Q: A phenylalanine on one of the target's helices offers its ring to a nanobody. The target is a DUF4298 domain-containing protein from Thermoprotei, possibly a single domain.

Target: MVGTITISKRTLNSLVKFVKEEIKKLQSELVAIDEELALLETKYGISSDDFLRMLQGEREWDLPEGSEPDIVEWEALLEQKKRLEKELKELRELWRQLQDYNRS

Starting nanobody: QVKLEESGGGSVQTGGSLRLTCAASGRTSSIVLMGWFRQAPGKEREFVSGILVLSGGTGYADSVKGRFTISRDNAKNTVDLQMNSLKPEDTAIYYCAAIVEDSSGGSTEYTLYWGQGTQVTVSS

Computed backbone of the complex, before any changes:
């Protein structure tokens, strides 16, 4: 979608290239985050969903004393994952709309 | 509505540095991407650099990689472009751009907004 100024298809394609490359980077970052989350889940025998429920008071706290460094890491990874997933969704839709504009 | 105002343009000699700032106002919470384009006389407007709002991911045109750095201040809704090791080829009008998301109509629409531009002139 082009707002108030006409731009060439070449200029639009450079924006498309940037968005496409960022989608690839976000996908790789999310894979890396999921691998770190899996290590924490395996270490404690608790899913990240159940971990969140314990933080929210929706499930009884079930982590041992001395786990605070891992809890901090777990929360940070989940927060980062949430941000990156939202941005990936936004970029995929933006990329789709830019592709539609470019074909017209 | 989003309004973009550029500042920091001017004249420098080859090898010099300039810092451009773009201030966004209006519906800034809906901005998903900000960046810089440039247009030299008689040429098409070309992508220079972009930054993603949520992750902070950055990208650069090949011609400016290693010399230009884009950064964003979420609290101030500003985007800066630090331009080092400037060359005469960098002479252009530099435009701030923002992509804004609107989901109020039941589907997501993206709109590209432009600033008025700021002149950068690099002399030999």
């Amino acid at each position: 979608m082009v707002g108030t100024i006409t731009i060439s298809k070449r200029t639009l394609n450079s924006l498309v290239k940037f968005v496409k490359e960022e989608i690839k980077k976000l996908q790789s970052e999310l894979v890396a985050i999921d691998e770190e989350l899996a290590l924490l889940e395996t270490k404690y025998g608790i899913s990240s969903d159940d971990f969140l429920r314990m933080l929210q008071g929706e499930r009884e706290w079930d982590l041992p004393e001395g786990s605070e460094p891992d809890i901090v890491e777990w929360e940070a990874l989940l927060e980062q994952k949430k941000r990156l997933e939202k941005e990936l969704k936004e970029l995929r839709e933006l990329w789709r709309q830019l592709q539609d504009y470019n074909r017209s | 509505q989003v309004k973009l105002e550029e500042s920091g343009g001017g004249s420098v000699q080859t090898g010099g540095s300039l810092r451009l700032t773009c201030a966004a106002s209006g519906r800034t919470s809906s901005i998903v991407l900000m960046g810089w384009f440039r247009q030299a006389p008689g040429k098409e407007r070309e992508f220079v650099s972009g930054i993603l709002v949520l992750s902070g991911g950055t990208g650069y045109a090949d011609s400016v990689k290693g010399r230009f750095t884009i950064s964003r201040d979420n609290a101030k809704n500003t985007v800066d472009l630090q331009m080092n090791s400037l060359k005469p080829e960098d002479t252009a009008i530099y435009y701030c751009a923002a992509i804004v998301e609107d989901s109020s109509g039941g589907s997501t629409e993206y709109t590209l907004y432009w600033g008025q531009g700021t002149q950068v002139t690099v002399s030999s």

How does the nanobody sit?

A: Its Leu33, Phe47 and Leu52 surround that ring, target Phe18, while CDR3 reaches target Leu94 and Gln97. Numbering is sequential along each chain, not by an antibody scheme. All structures and binding effects here are computed, not measured.

Q: What does Gly50Phe do in CDR2, where the glycine grazes target Phe18?

A: Predicted binding is far weaker, and no reliable pose emerges. There is probably no room for another ring.

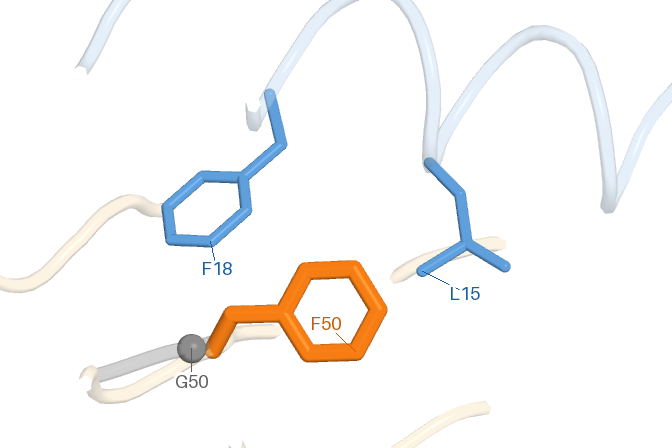
Gly50Phe beside target Leu15 and Phe18, with the old side chain gray, the new one orange and target residues blue. Each close-up shows one of several predicted models, with close polar atoms joined by dashes; the description keeps to bonds found in a majority of the models.

Q: And Leu112His? This CDR3 leucine brushes target Gly3, Thr4 and Ile7.

A: It scores far below the starting design, with no dependable pose. Even such light contact may call for a nonpolar side chain.

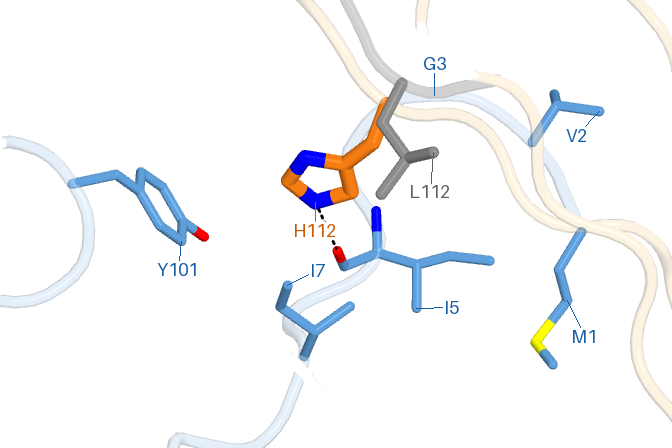
Leu112His near target Met1, Val2, Gly3, Ile5 and Ile7.

Q: What about Gly50Asn, at the glycine beside target Phe18?

A: The calculation strongly disfavors it and cannot place the nanobody confidently. Even asparagine may be too large here.

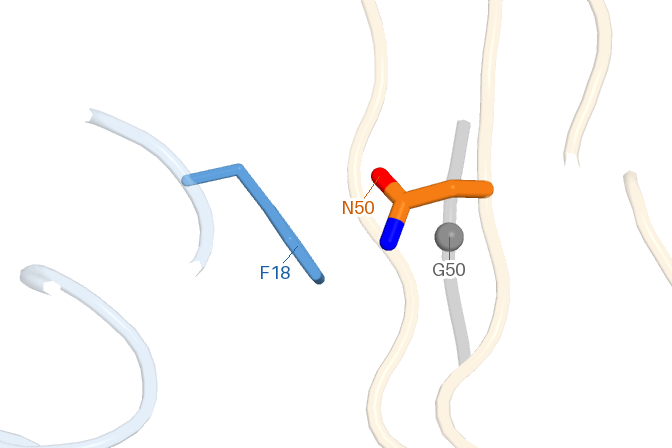
Gly50Asn beside target Phe18.

Q: Take Leu33Phe + Gly50Arg + Tyr110Arg. Leu33 and Gly50 face target Phe18; Tyr110 lies against target Glu93, Leu94 and Gln97 and hydrogen-bonds to target Glu90's backbone.

A: The modelled interface deteriorates sharply, leaving no trustworthy pose. Crowding at position 50 could suffice, but the effects cannot be separated.

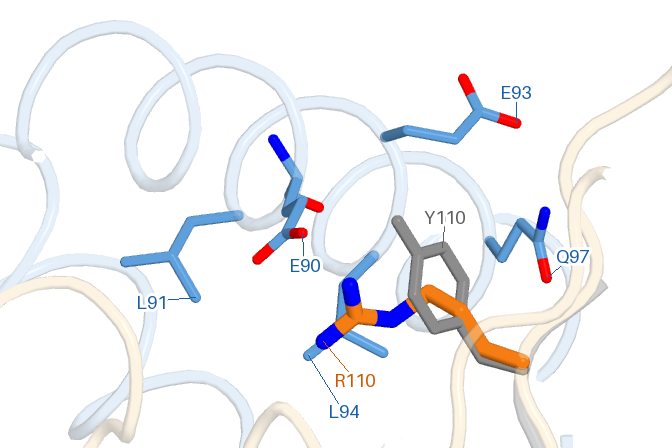
Tyr110Arg laid onto the earlier design's pose, near target Glu90, Glu93, Leu94 and Gln97.

Q: How does Gly50Phe + Thr111Arg fare? The glycine borders target Phe18, and the CDR3 threonine has no lasting contact.

A: It is predicted to impair binding severely, and the pose is uncertain. Gly50Phe does that alone, so this says little about Arg111.

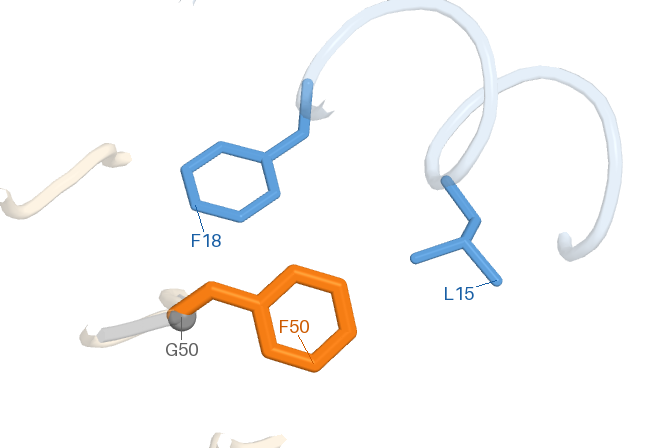
Gly50Phe in the double mutant, beside target Leu15 and Phe18.

Q: Glu101Asp shortens a CDR3 acid lying near another acid, target Glu90. What follows?

A: Predicted binding is essentially unchanged. Asp101 makes no steady contact, so it may ease repulsion without adding attraction.

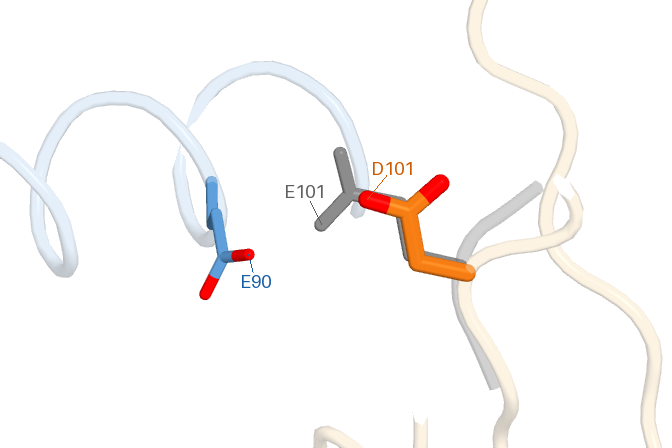
Glu101Asp near target Glu90.

Q: Consider Gly50Ser + Tyr110Phe + Leu112Met, at positions touching target Phe18, the Glu90–Gln97 stretch and Ile7, respectively.

A: The mutant scores level with the starting design. Ser50 nestles against target Phe18, Phe110 keeps the ring's packing without the hydrogen bonds, and Met112 skims target Ile7. These conservative changes seem tolerated, though they could offset one another.

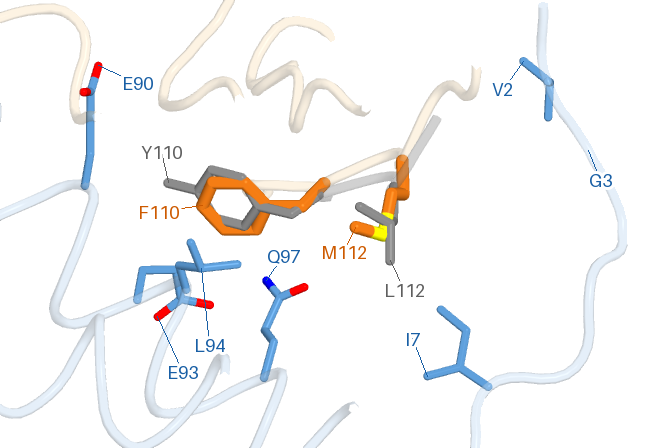
Tyr110Phe and Leu112Met near target Val2, Ile7, Glu90, Glu93, Leu94 and Gln97.

Q: What of Leu52Phe? This CDR2 leucine rests against target Phe18, Glu22, Glu87 and Leu91.

A: Predicted binding is stronger, and this becomes the working design. Phe52 gives up target Glu87 and reaches Val19, while binder Ser55 gains a hydrogen bond to target Glu22. The ring probably fills the hydrophobic patch between the helices more fully.

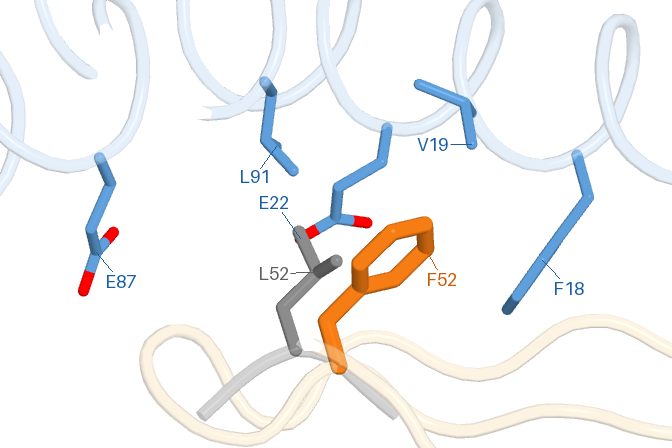
Leu52Phe among target Phe18, Val19, Glu22, Glu87 and Leu91.

Q: And Ile51Tyr + Ser55His + Thr111Ser? Ile51 grazes target Phe18, Ser55 bonds to target Glu22, and Thr111 has no steady partner.

A: This scores below the working design. His55 keeps the bond and adds packing on target Glu22, Leu26 and Glu87, while binder Leu54 loses target Glu87. Tyr51 and Ser111 make only glancing contact. Added bulk may shift CDR2, but no substitution is isolated.

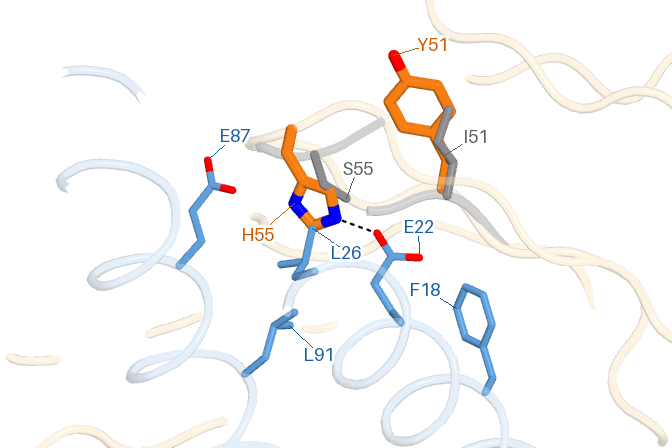
Ser55His and Ile51Tyr near target Phe18, Glu22, Leu26, Glu87 and Leu91.

Q: What happens with Tyr110Arg + Leu112Arg? The tyrosine covers target Glu93, Leu94 and Gln97; the leucine brushes target Ile7.

A: Predicted binding is much weaker, with no credible pose. Charges probably suit these partly hydrophobic surroundings poorly, though either arginine could be responsible.

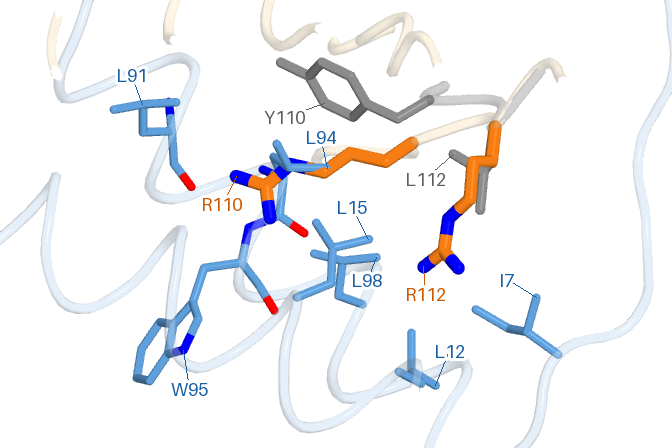
Tyr110Arg and Leu112Arg laid onto the earlier design's pose, near target Ile7, Leu15, Leu91, Leu94 and Trp95.

Q: How about Glu101Arg + Tyr110Phe? Glu101 holds no steady contact, and Tyr110 bonds to target Glu90's backbone while packing on that helix.

A: The modelled interface improves, making this the working design. Arg101 forms a salt bridge with target Glu90, and Phe110 keeps the packing, extending it to Glu90 but losing that hydrogen bond. Opposite charges plausibly explain the gain, though the arginine is not tested alone.

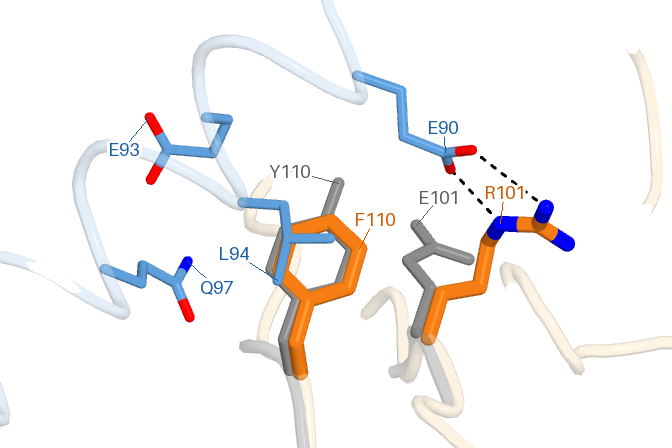
Glu101Arg and Tyr110Phe against target Glu90, Glu93, Leu94 and Gln97.

Q: Glu109Thr + Phe110Tyr changes an acid just touching target Gln97 and the ring lying along target Glu90 to Gln97. Its effect?

A: The calculation has no clear preference, so the working design stays. Tyr110 hydrogen-bonds to target Glu90, and Thr109 remains marginal. The hydroxyl's bonds may only repay the cost of shedding water.

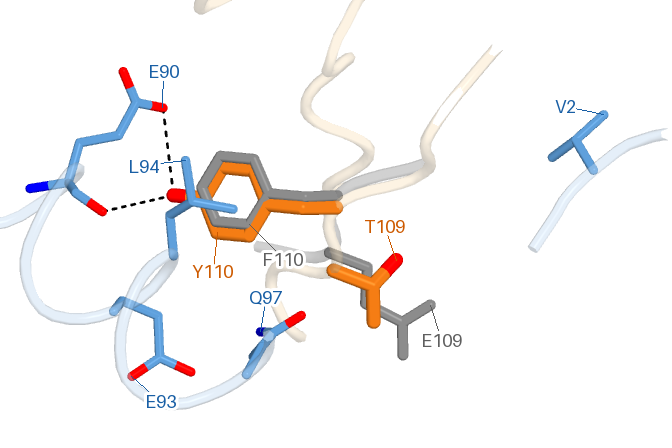
Glu109Thr and Phe110Tyr near target Val2, Glu90, Glu93, Leu94 and Gln97.

Q: And Glu109Thr alone, at the fringe by target Gln97?

A: It scores about the same. The threonine also just brushes target Gln97, suggesting this side chain contributes little.

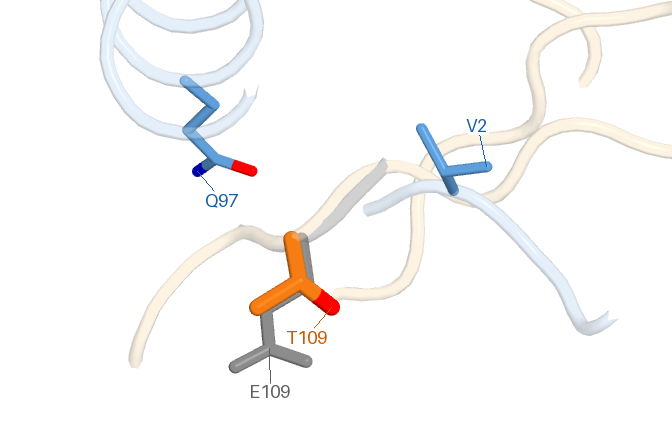
Glu109Thr near target Val2 and Gln97.

Q: What about Glu109Thr + Thr111Tyr? Glu109 skims target Gln97, and Thr111 now rests on target Met1.

A: Predicted binding holds steady. Tyr111 packs on target Val2 instead, apparently an even trade at the chain's tip.

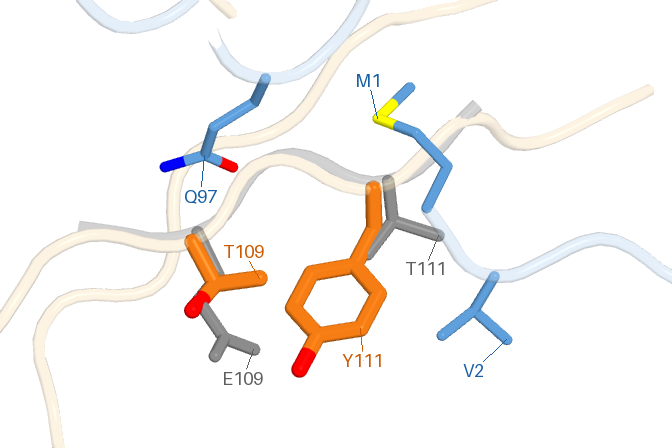
Glu109Thr and Thr111Tyr near target Met1, Val2 and Gln97.

Q: Take Leu54Val + Phe110Leu. Leu54 leans on target Glu87, and Phe110 on target Glu90, Glu93, Leu94 and Gln97.

A: The calculation disfavors it. Val54 adds target Glu90 and Leu91, while Leu110 leaves Glu90 and Glu93 for target Leu98 and Tyr101. Framework hydrogen bonds to target Ser8 and Thr11 disappear. Losing the ring may shift the pose, but the valine could contribute.

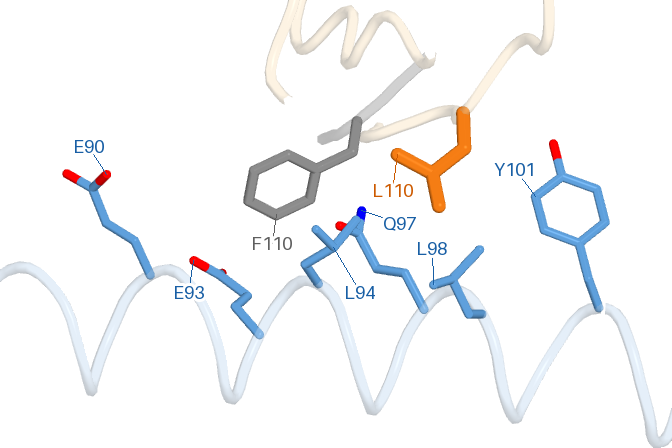
Phe110Leu near target Glu90, Glu93, Leu94, Gln97, Leu98 and Tyr101.

Q: And Leu54Ala + Glu109Thr + Phe110Tyr, at positions touching target Glu87, Gln97 and the Glu90–Gln97 stretch, respectively?

A: It is predicted to improve binding and becomes the working design. Ala54 still packs on target Glu87, Thr109 stays peripheral, and Tyr110 bonds to target Glu90. The other two substitutions are neutral together, which points to Leu54Ala in this background. The contacts do not explain why; perhaps less bulk lets CDR2 settle.

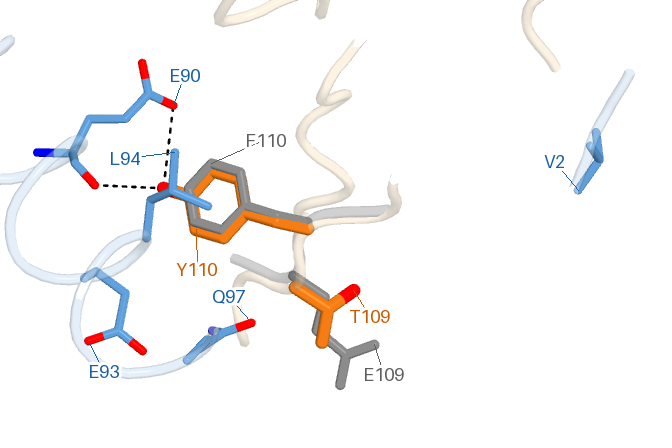
Glu109Thr and Phe110Tyr in the triple mutant, near target Val2, Glu90, Glu93, Leu94 and Gln97.

Q: Which design is best overall?

A: That one, carrying Leu52Phe + Leu54Ala + Glu101Arg + Glu109Thr, with Tyr110 restored. It scores far above the start, and its predicted interface is confident.

Final nanobody: QVKLEESGGGSVQTGGSLRLTCAASGRTSSIVLMGWFRQAPGKEREFVSGIFVASGGTGYADSVKGRFTISRDNAKNTVDLQMNSLKPEDTAIYYCAAIVRDSSGGSTTYTLYWGQGTQVTVSS

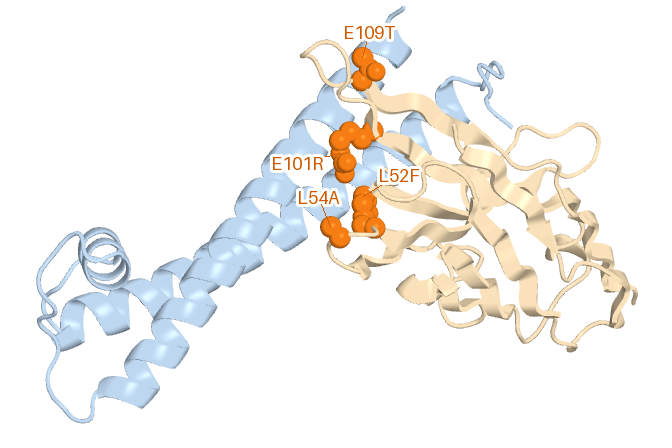
The final complex, target pale blue and binder pale orange, with side chains that differ from the start as orange spheres.

Q: What does this target want from a binder?

A: The predictions favor an aromatic ring at binder position 52 against target Phe18, Val19 and Leu91, and phenylalanine or tyrosine at 110 over target Leu94. They appear to favor arginine at 101 opposite target Glu90, and alanine at 54. Binder Leu33, Phe47 and Ile99 supply hydrophobic packing in the final model, while 109 and 111 seem permissive.

The calculations argue against anything larger than serine at binder position 50 and against histidine at 112. Arginine at 110 or 112, leucine at 110 and extra bulk at 51 or 55 also look unfavorable, though these appear only in combinations.